# Reshaping a minibinder's interface with PurS

The starting design is a helical minibinder of 93 residues that rests its first and third helices against PurS, a subunit of phosphoribosylformylglycinamidine synthase from a Deltaproteobacteria bacterium.

Target: MKRSPSSRNDPDPSAKPTLRVEVRILPHPDLHHPEGETVRRALREFGLEGVEELFVGRLIVFTLQGESVAQARRRVEAICRSFLVNPVMETFTLSIEAVG

Starting design: SKAALMELIKGILEELISMSEEELAEEAEKLAKKANKNPAGAAIKYDNYIRYFKGLLDNIPDSMTEAEKERAREVLKRMIELVKARKAEAAAQ

In silico complex, binder last:
Amino acid sequence: MKRSPSSRNDPDPSAKPTLRVEVRILPHPDLHHPEGETVRRALREFGLEGVEELFVGRLIVFTLQGESVAQARRRVEAICRSFLVNPVMETFTLSIEAVG
Amino acid sequence: SKAALMELIKGILEELISMSEEELAEEAEKLAKKANKNPAGAAIKYDNYIRYFKGLLDNIPDSMTEAEKERAREVLKRMIELVKARKAEAAAQ
């Protein structure tokens, strides 16, 4: 049995545009972060003495095809928790946008 | 919360410091098997494990005794060495 798209004003929930995915990974804010402290101390040499906290993280950016936004969010979140991100030592945020 | 996170870390370290050298090697082998399960991503997984142990080494809870802290440093440095060795073995394959 075939089903038509839902309505004239609704986006097609099965649509699979090209997606831009950004994964922002930071050390857990409550943990000691020696790399950030090293950078903070070095910034005094550049005259920037008022830095209170400094975190050094990773940004992973890619485009993804063949997934709806909802599918991508679920799958990429799972990959972050199991592969890209250390769940004890790090936090992450995930941004997904359709780009074409 | 920070308190919950420190309690989690303390529990992890209490388990590790109770392990013999053989048990540490077995733990490193378990991690290696998990990393090698997906060969294309293995190096990344090994690096995540190494970063994990380094993070623990940087965050040994003040609530542990000095003897426990010293043992934890020893064990964590050993785990880092073992995981690096397994990474090198996997890369040679």

On the binder's helix 1, Lys2 hydrogen-bonds through backbone to target Asp30, Leu5 lies against His28 and Leu31, and Leu8 meets Val88. Helix 3 follows the target's stretch from Ser82 to Glu90, and binder Asp58 and Asn59 reach target Pro34 and His32, respectively. All structures and binding outcomes here come from computation, not measurement.

## Helix 3 and the loop beyond it

Is Y52D with N59G predicted to gain affinity? No, predicted affinity falls sharply. In the starting design, Tyr52 covers target Asn86, Val88 and Met89, while Asn59 rests on Leu31 and His32 and bonds to the latter's backbone. The mutant has no reliable pose, perhaps because it strips both patches at once.

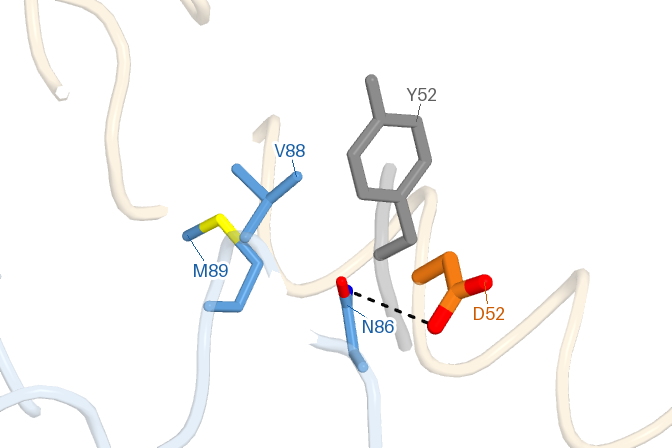
Y52D beside target Asn86, Val88 and Met89, with the old side chain gray, the new one orange and the target's residues blue. These views use one predicted model apiece and draw its polar contacts as dashes; the description keeps to bonds found in a majority of the models.

Do A43S and I44Y make the binder bind better? Yes, modelled binding rises greatly. Ile44 touches only target Phe83, whereas Tyr44 also reaches Ile60 and Leu84 and hydrogen-bonds to Arg58 and the Leu84 backbone. Binder Asn48 adds a backbone bond to Asn86. Position 43 makes no lasting contact, so the likelier contributor is tyrosine, whose ring and hydroxyl suit this partly greasy, partly polar patch. This mutant becomes the running best.

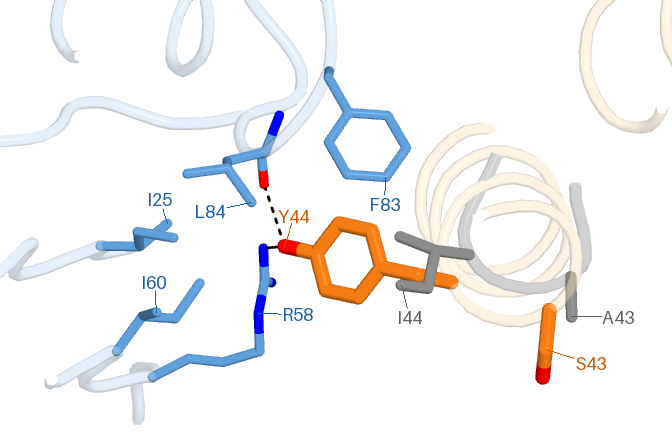
I44Y and A43S, with target Ile25, Arg58, Ile60, Phe83 and Leu84.

## The contact helices and positions away from the target

Does the L5F, Y44R mutant retain less affinity than the running best? Yes, far less is predicted, and its placement is uncertain. Arginine gives up the tyrosine ring and would bring positive charge toward target Arg58, while phenylalanine may crowd His28 and Leu31. Either could be responsible.

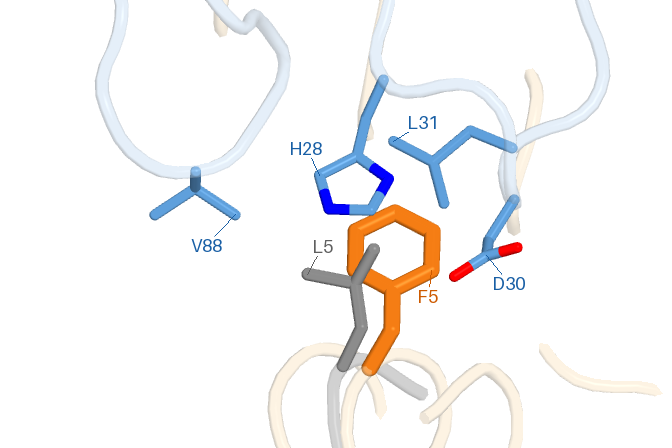
L5F laid onto the earlier design's pose, near target His28, Asp30, Leu31 and Val88.

Are K54E and K84E gain-of-affinity replacements? No, computed affinity is about unchanged. Neither binder position holds a target contact before or after, which probably explains why reversing their charges matters so little. The running best stays.

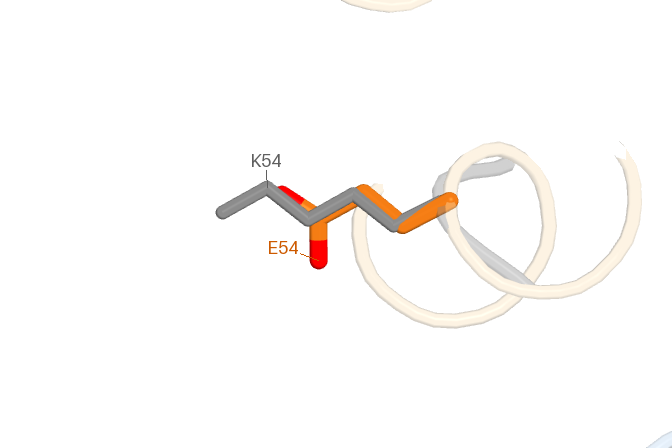
K54E, with no target residue near enough to draw.

Does combining L8Q with Y44K improve binding? No, predicted binding is much worse, and no dependable pose emerges. Leu8 had been lying against target Val88, and Tyr44 against Ile60, Phe83 and Leu84. Like arginine, lysine at 44 may be unwelcome near target Arg58, though the glutamine's share is unknown.

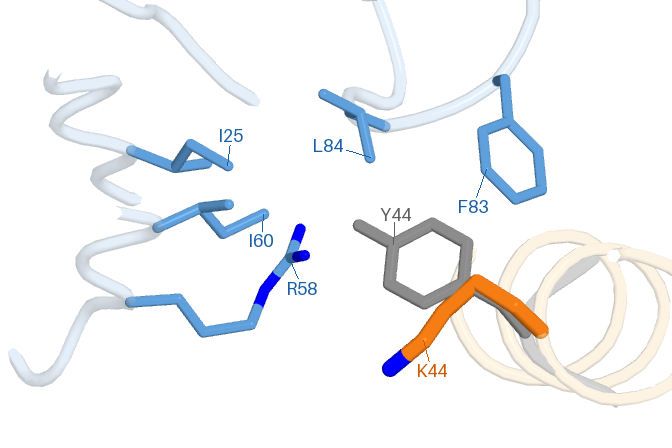
Y44K among target Ile25, Arg58, Ile60, Phe83 and Leu84.

Does a mutant carrying K84E and A90V lose affinity? No, it is expected to retain about the same. Both positions lie on the binder's helix 4, and neither the old nor the new side chains engage the target. Neither replacement is kept.

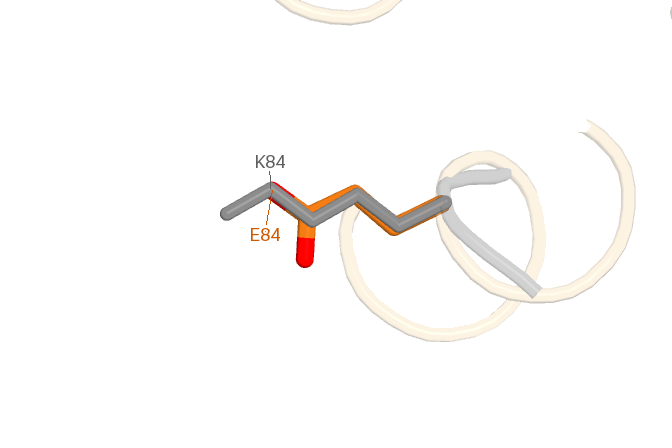
K84E, with no target residue within drawing range.

## Around the target's Val88 and Met89

Is I9S with Y52F a gain for affinity? No, the model gives a large loss. Binder Ile9 only grazes target Leu31 and Val88, and serine only grazes Met89. Phe52, lacking the hydroxyl, settles on Asn86 and Val88 instead of Met89. Poorer cover of Met89 may matter, as may losing isoleucine's bulk within the binder.

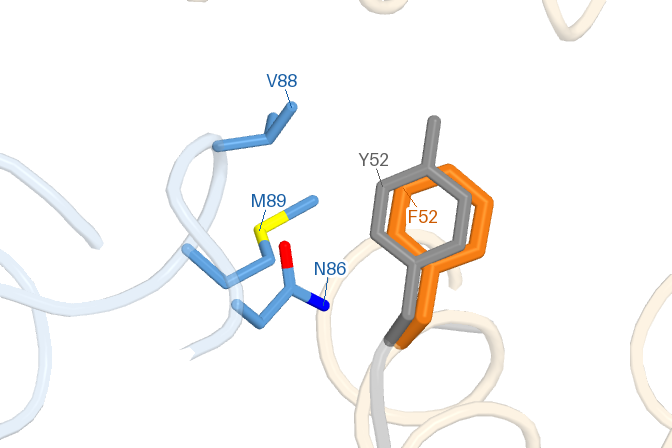
Y52F beside target Asn86, Val88 and Met89.

Do K33A, K54E and L56M together strengthen binding? Yes, predicted binding goes up. Leu56 only brushes target Met89, but the longer, flexible Met56 nestles against it. Binder positions 33 and 54 stay out of contact, and K54E made little difference in its earlier pairing, so methionine is the plausible cause. All three enter the running best.

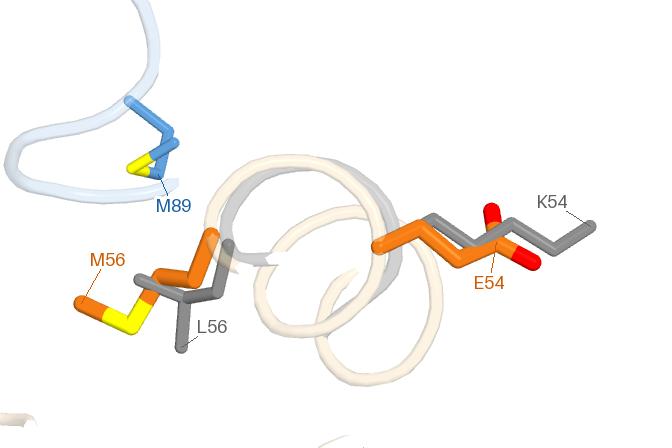
L56M and K54E, with target Met89.

Does the L5I, Y49E mutant hold less affinity than the running best? Yes, less is predicted. Ile5 keeps leucine's contacts with target His28 and Leu31, while Glu49 gives up a faint touch on Asn86. Binder Tyr52 gains Val88, but Lys45 loses its bond to the Ser82 backbone and Asn48 stops leaning on Asn86, suggesting that helix 3 sits less well.

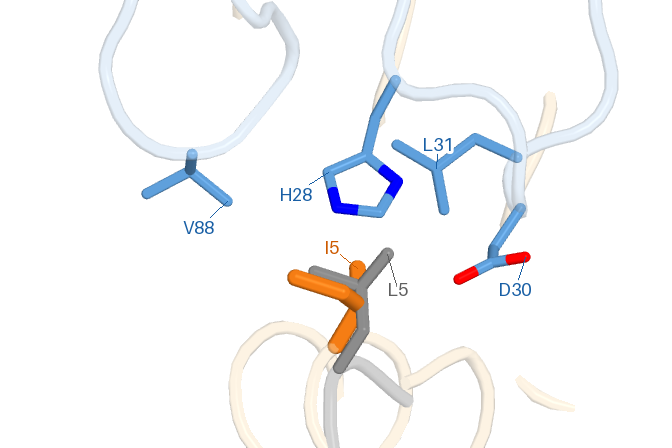
L5I near target His28, Asp30, Leu31 and Val88.

Do L8Y and I9L bring a gain in affinity? No, computed affinity drops. Tyr8 meets target Val88 as leucine did, and Leu9, like isoleucine, merely skims Leu31, Val88 and Met89. The larger ring finds no new partner, while binder Asn48 loses its bond to the Leu84 backbone, possibly through a small shift in seating.

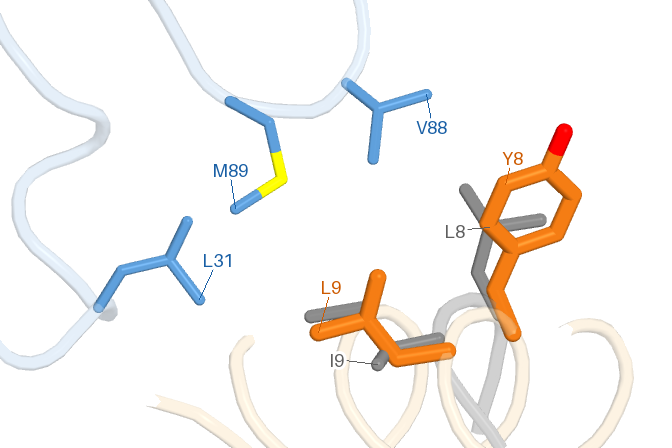
I9L and L8Y facing target Leu31, Val88 and Met89.

## Along helix 3

Does the binder bind better with Y44W, K45M and M56A? No, modelled binding is far weaker. Trp44 spreads over target Arg58, Ile60, Phe83 and Leu84 and bonds to backbone, but loses the hydrogen bond to Arg58. Met45 keeps Phe83 but cannot bond to Ser82, and Ala56 scarcely reaches Met89. Binder Asn48 loses its Leu84 bond, and Tyr52 trades Met89 for Val88. The larger ring apparently cannot offset these combined losses.

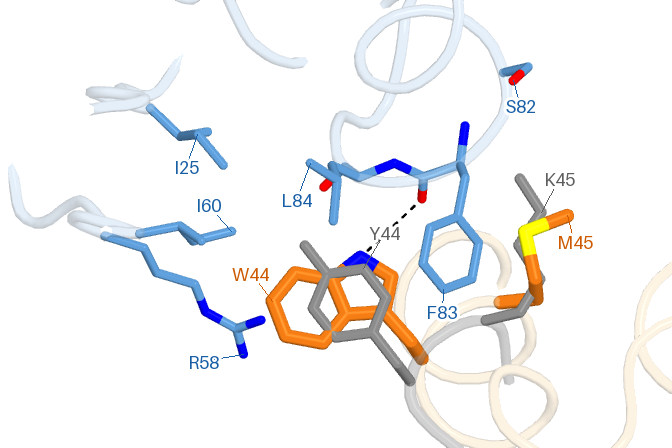
Y44W and K45M with target Arg58, Ile60, Ser82, Phe83 and Leu84.

Does the Y52L, D58A mutant retain less affinity? Yes, the prediction is lower. Leu52 touches target Asn86 and Met89, as tyrosine does, and adds Val88, while Ala58 still meets Pro34. Yet binder Met56 slips off Met89, and Asn48 loses its Leu84 bond and its fit against Asn86. Tyrosine may help position its neighbours.

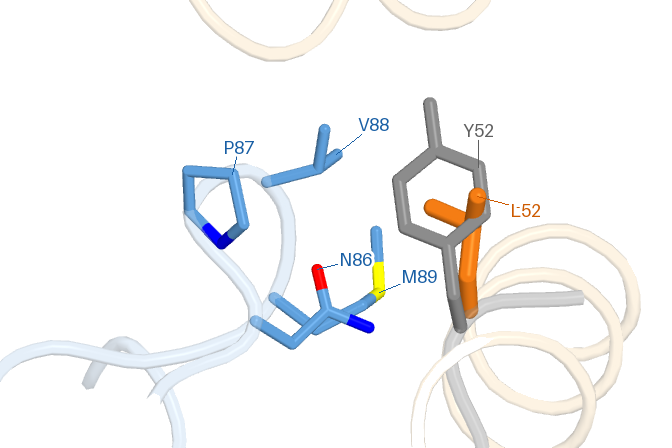
Y52L beside target Asn86, Pro87, Val88 and Met89.

Are G41A and K45Q gain-of-affinity replacements? No, they reduce predicted affinity. Ala41 presses on target Phe83, which glycine hardly reaches, and Gln45 keeps that contact but misses lysine's bond to the Ser82 backbone. Binder Asn48 also loses its bonds to Leu84 and Asn86. The added packing seems a poor trade for those hydrogen bonds.

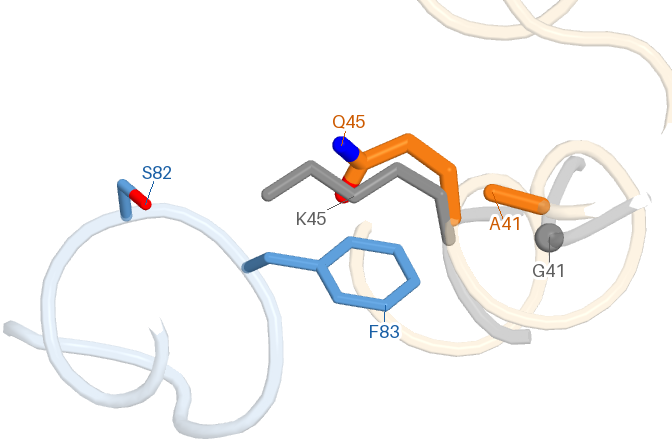
K45Q and G41A next to target Ser82 and Phe83.

Do N36D and M56L make for tighter binding? No, computed binding weakens. Binder position 36 stays clear of the target. Leu56 does reach target Met89 here, as does Ile9, but Tyr52 moves from Met89 to Val88. This fits a preference for methionine at 56, although N36D may contribute.

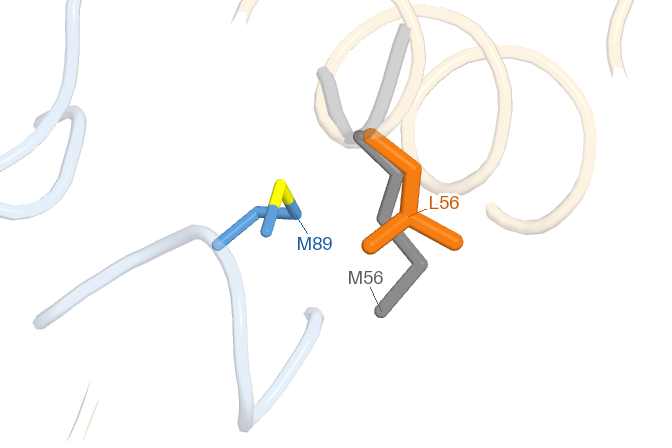
M56L beside target Met89.

Does L5I with Y52Q leave less affinity than the running best has? Yes, less is expected. Ile5 again preserves the contacts with target His28 and Leu31, and Gln52 touches Asn86, Val88 and Met89. As in the Leu52 mutant, binder Met56 loses Met89 and Asn48 loses its Leu84 bond, supporting the idea that tyrosine organizes this region.

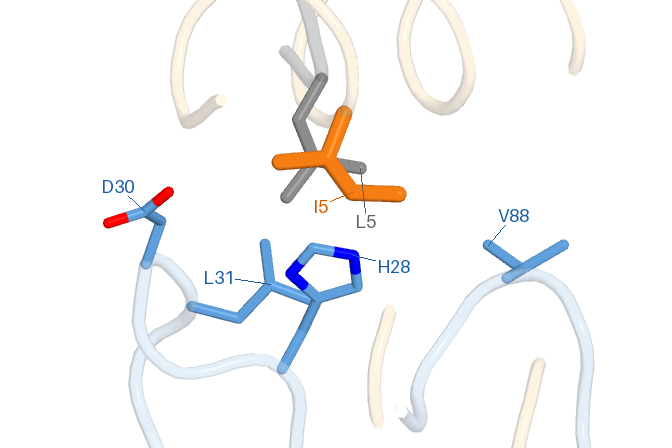
L5I with target His28, Asp30, Leu31 and Val88.

## Across helices 1 and 3

Is L8E with K45R a gain-of-affinity pair? Yes, predicted affinity improves. Glu8 still lies against target Val88, presumably through its carbon stem, and Arg45 keeps both the Ser82 backbone bond and the Phe83 contact. What changes is nearby: binder Leu5 now reaches Val88 and Ile9 reaches Met89. Helix 1 seems to sit more snugly, though neither replacement can take sole credit. Both join the running best.

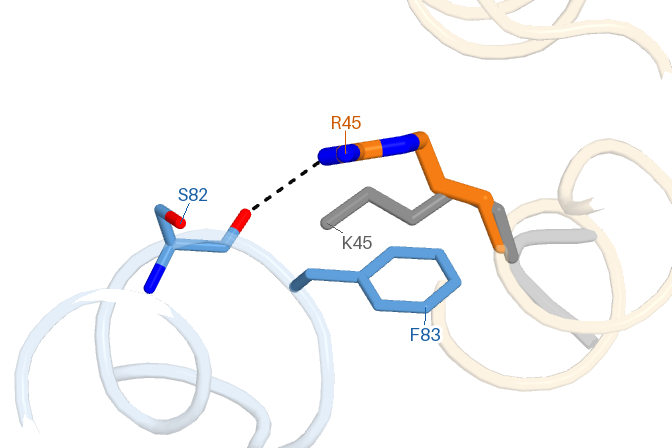
K45R next to target Ser82 and Phe83.

Do E8K, R45K and M56L improve binding? No, the modelled binding is worse. Lys45 and Leu56 keep their predecessors' partners, but Lys8 makes only glancing contact with target Val88. Binder Leu5 loses Val88 and Ile9 loses Met89, so helix 1 appears to loosen again.

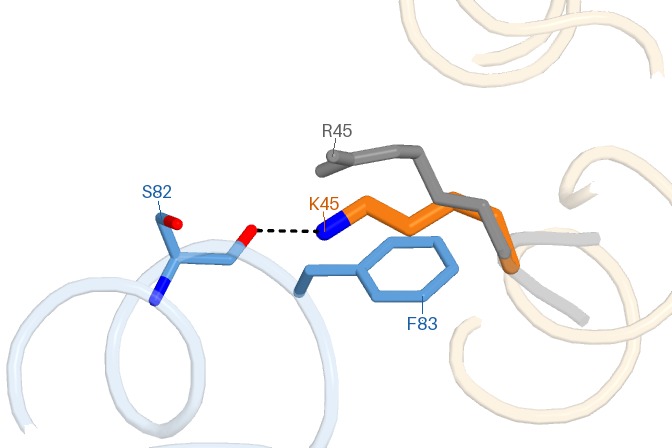
R45K beside target Ser82 and Phe83.

Does the M6L, R51L mutant keep less affinity than the running best? Yes, it is predicted to keep less. Binder position 6 only brushes target Leu31 either way. Arg51 lies against the like-charged target Arg58 but forms a salt bridge with Glu90, and leucine removes both. Binder Tyr52 also loses Asn86, while Ile9 gains Leu31 and Val88. The bridge is probably worth more than the relief from repulsion.

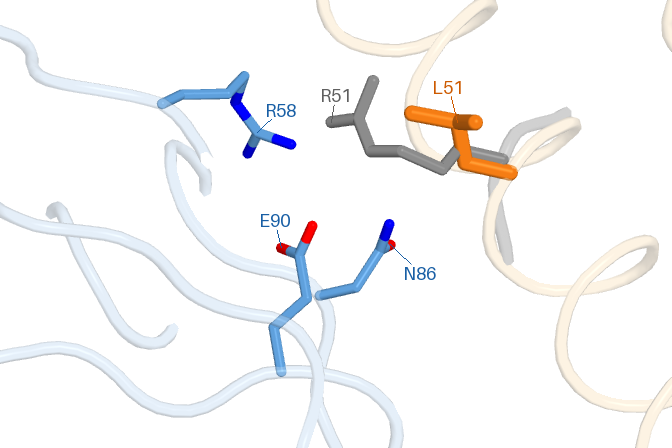
R51L near target Arg58, Asn86 and Glu90.

Do I9E, Y49F and R51L yield a gain in affinity? No, predicted affinity falls steeply, and the mutant cannot be placed with confidence. Glutamate puts a charge where Ile9 meets target Met89, Phe49 drops the hydroxyl from a residue that grazes Asn86, and Leu51 forfeits the Glu90 bridge. R51L left a pose intact before, so the new charge is a reasonable suspect.

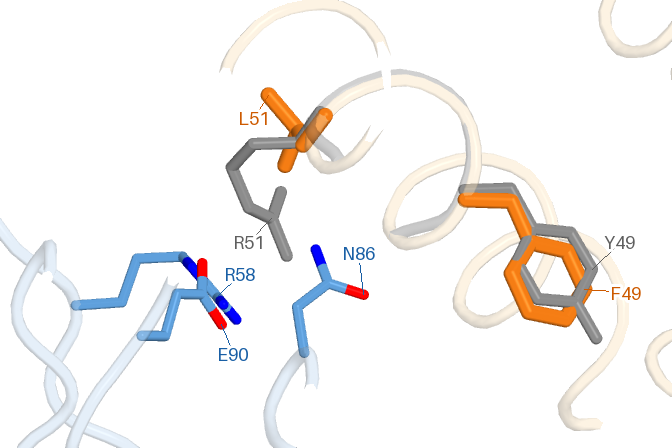
R51L and Y49F laid onto the earlier design's pose, with target Arg58, Asn86 and Glu90.

## The whole interface

The best design overall carries L8E, K33A, A43S, I44Y, K45R, K54E and L56M. It has a confidently modelled interface and is predicted to bind far better than the starting design.

Final design: SKAALMEEIKGILEELISMSEEELAEEAEKLAAKANKNPAGASYRYDNYIRYFEGMLDNIPDSMTEAEKERAREVLKRMIELVKARKAEAAAQ

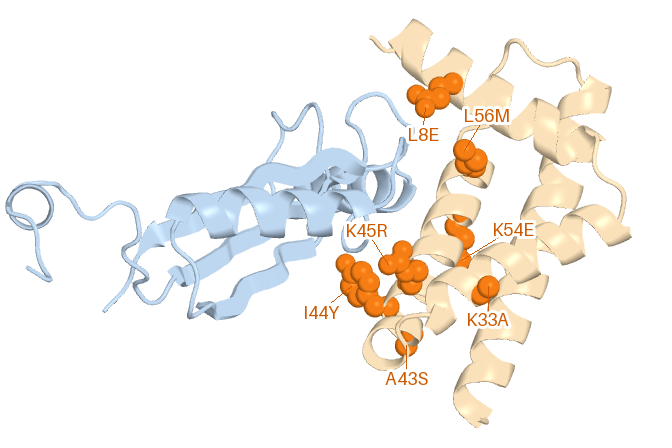
The final complex, with the target pale blue, the binder pale orange and the side chains that differ from the start as orange spheres.

The predictions favor a helix 3 that combines packing with hydrogen bonds to the target's exposed backbone. That means tyrosine at binder position 44 for target Arg58, Phe83 and Leu84, a long hydrogen-bond donor such as arginine at 45 for Ser82, and Asn48 along Phe83, Leu84 and Asn86. Further on, they favor Arg51 opposite Glu90, with Tyr52 and Met56 covering Met89.

On helix 1, the preferred set is Leu5, Glu8 and Ile9 against target His28, Leu31, Val88 and Met89, with binder Lys2, Asp58 and Asn59 holding the edge from Asp30 to Pro34. Since every mutant combines replacements, these individual preferences are inferences. The predictions argue against positive charge at binder position 44, polar side chains at 9, replacing Tyr52, and trading the bonds made by 45, 48 and 51 for extra nonpolar contact.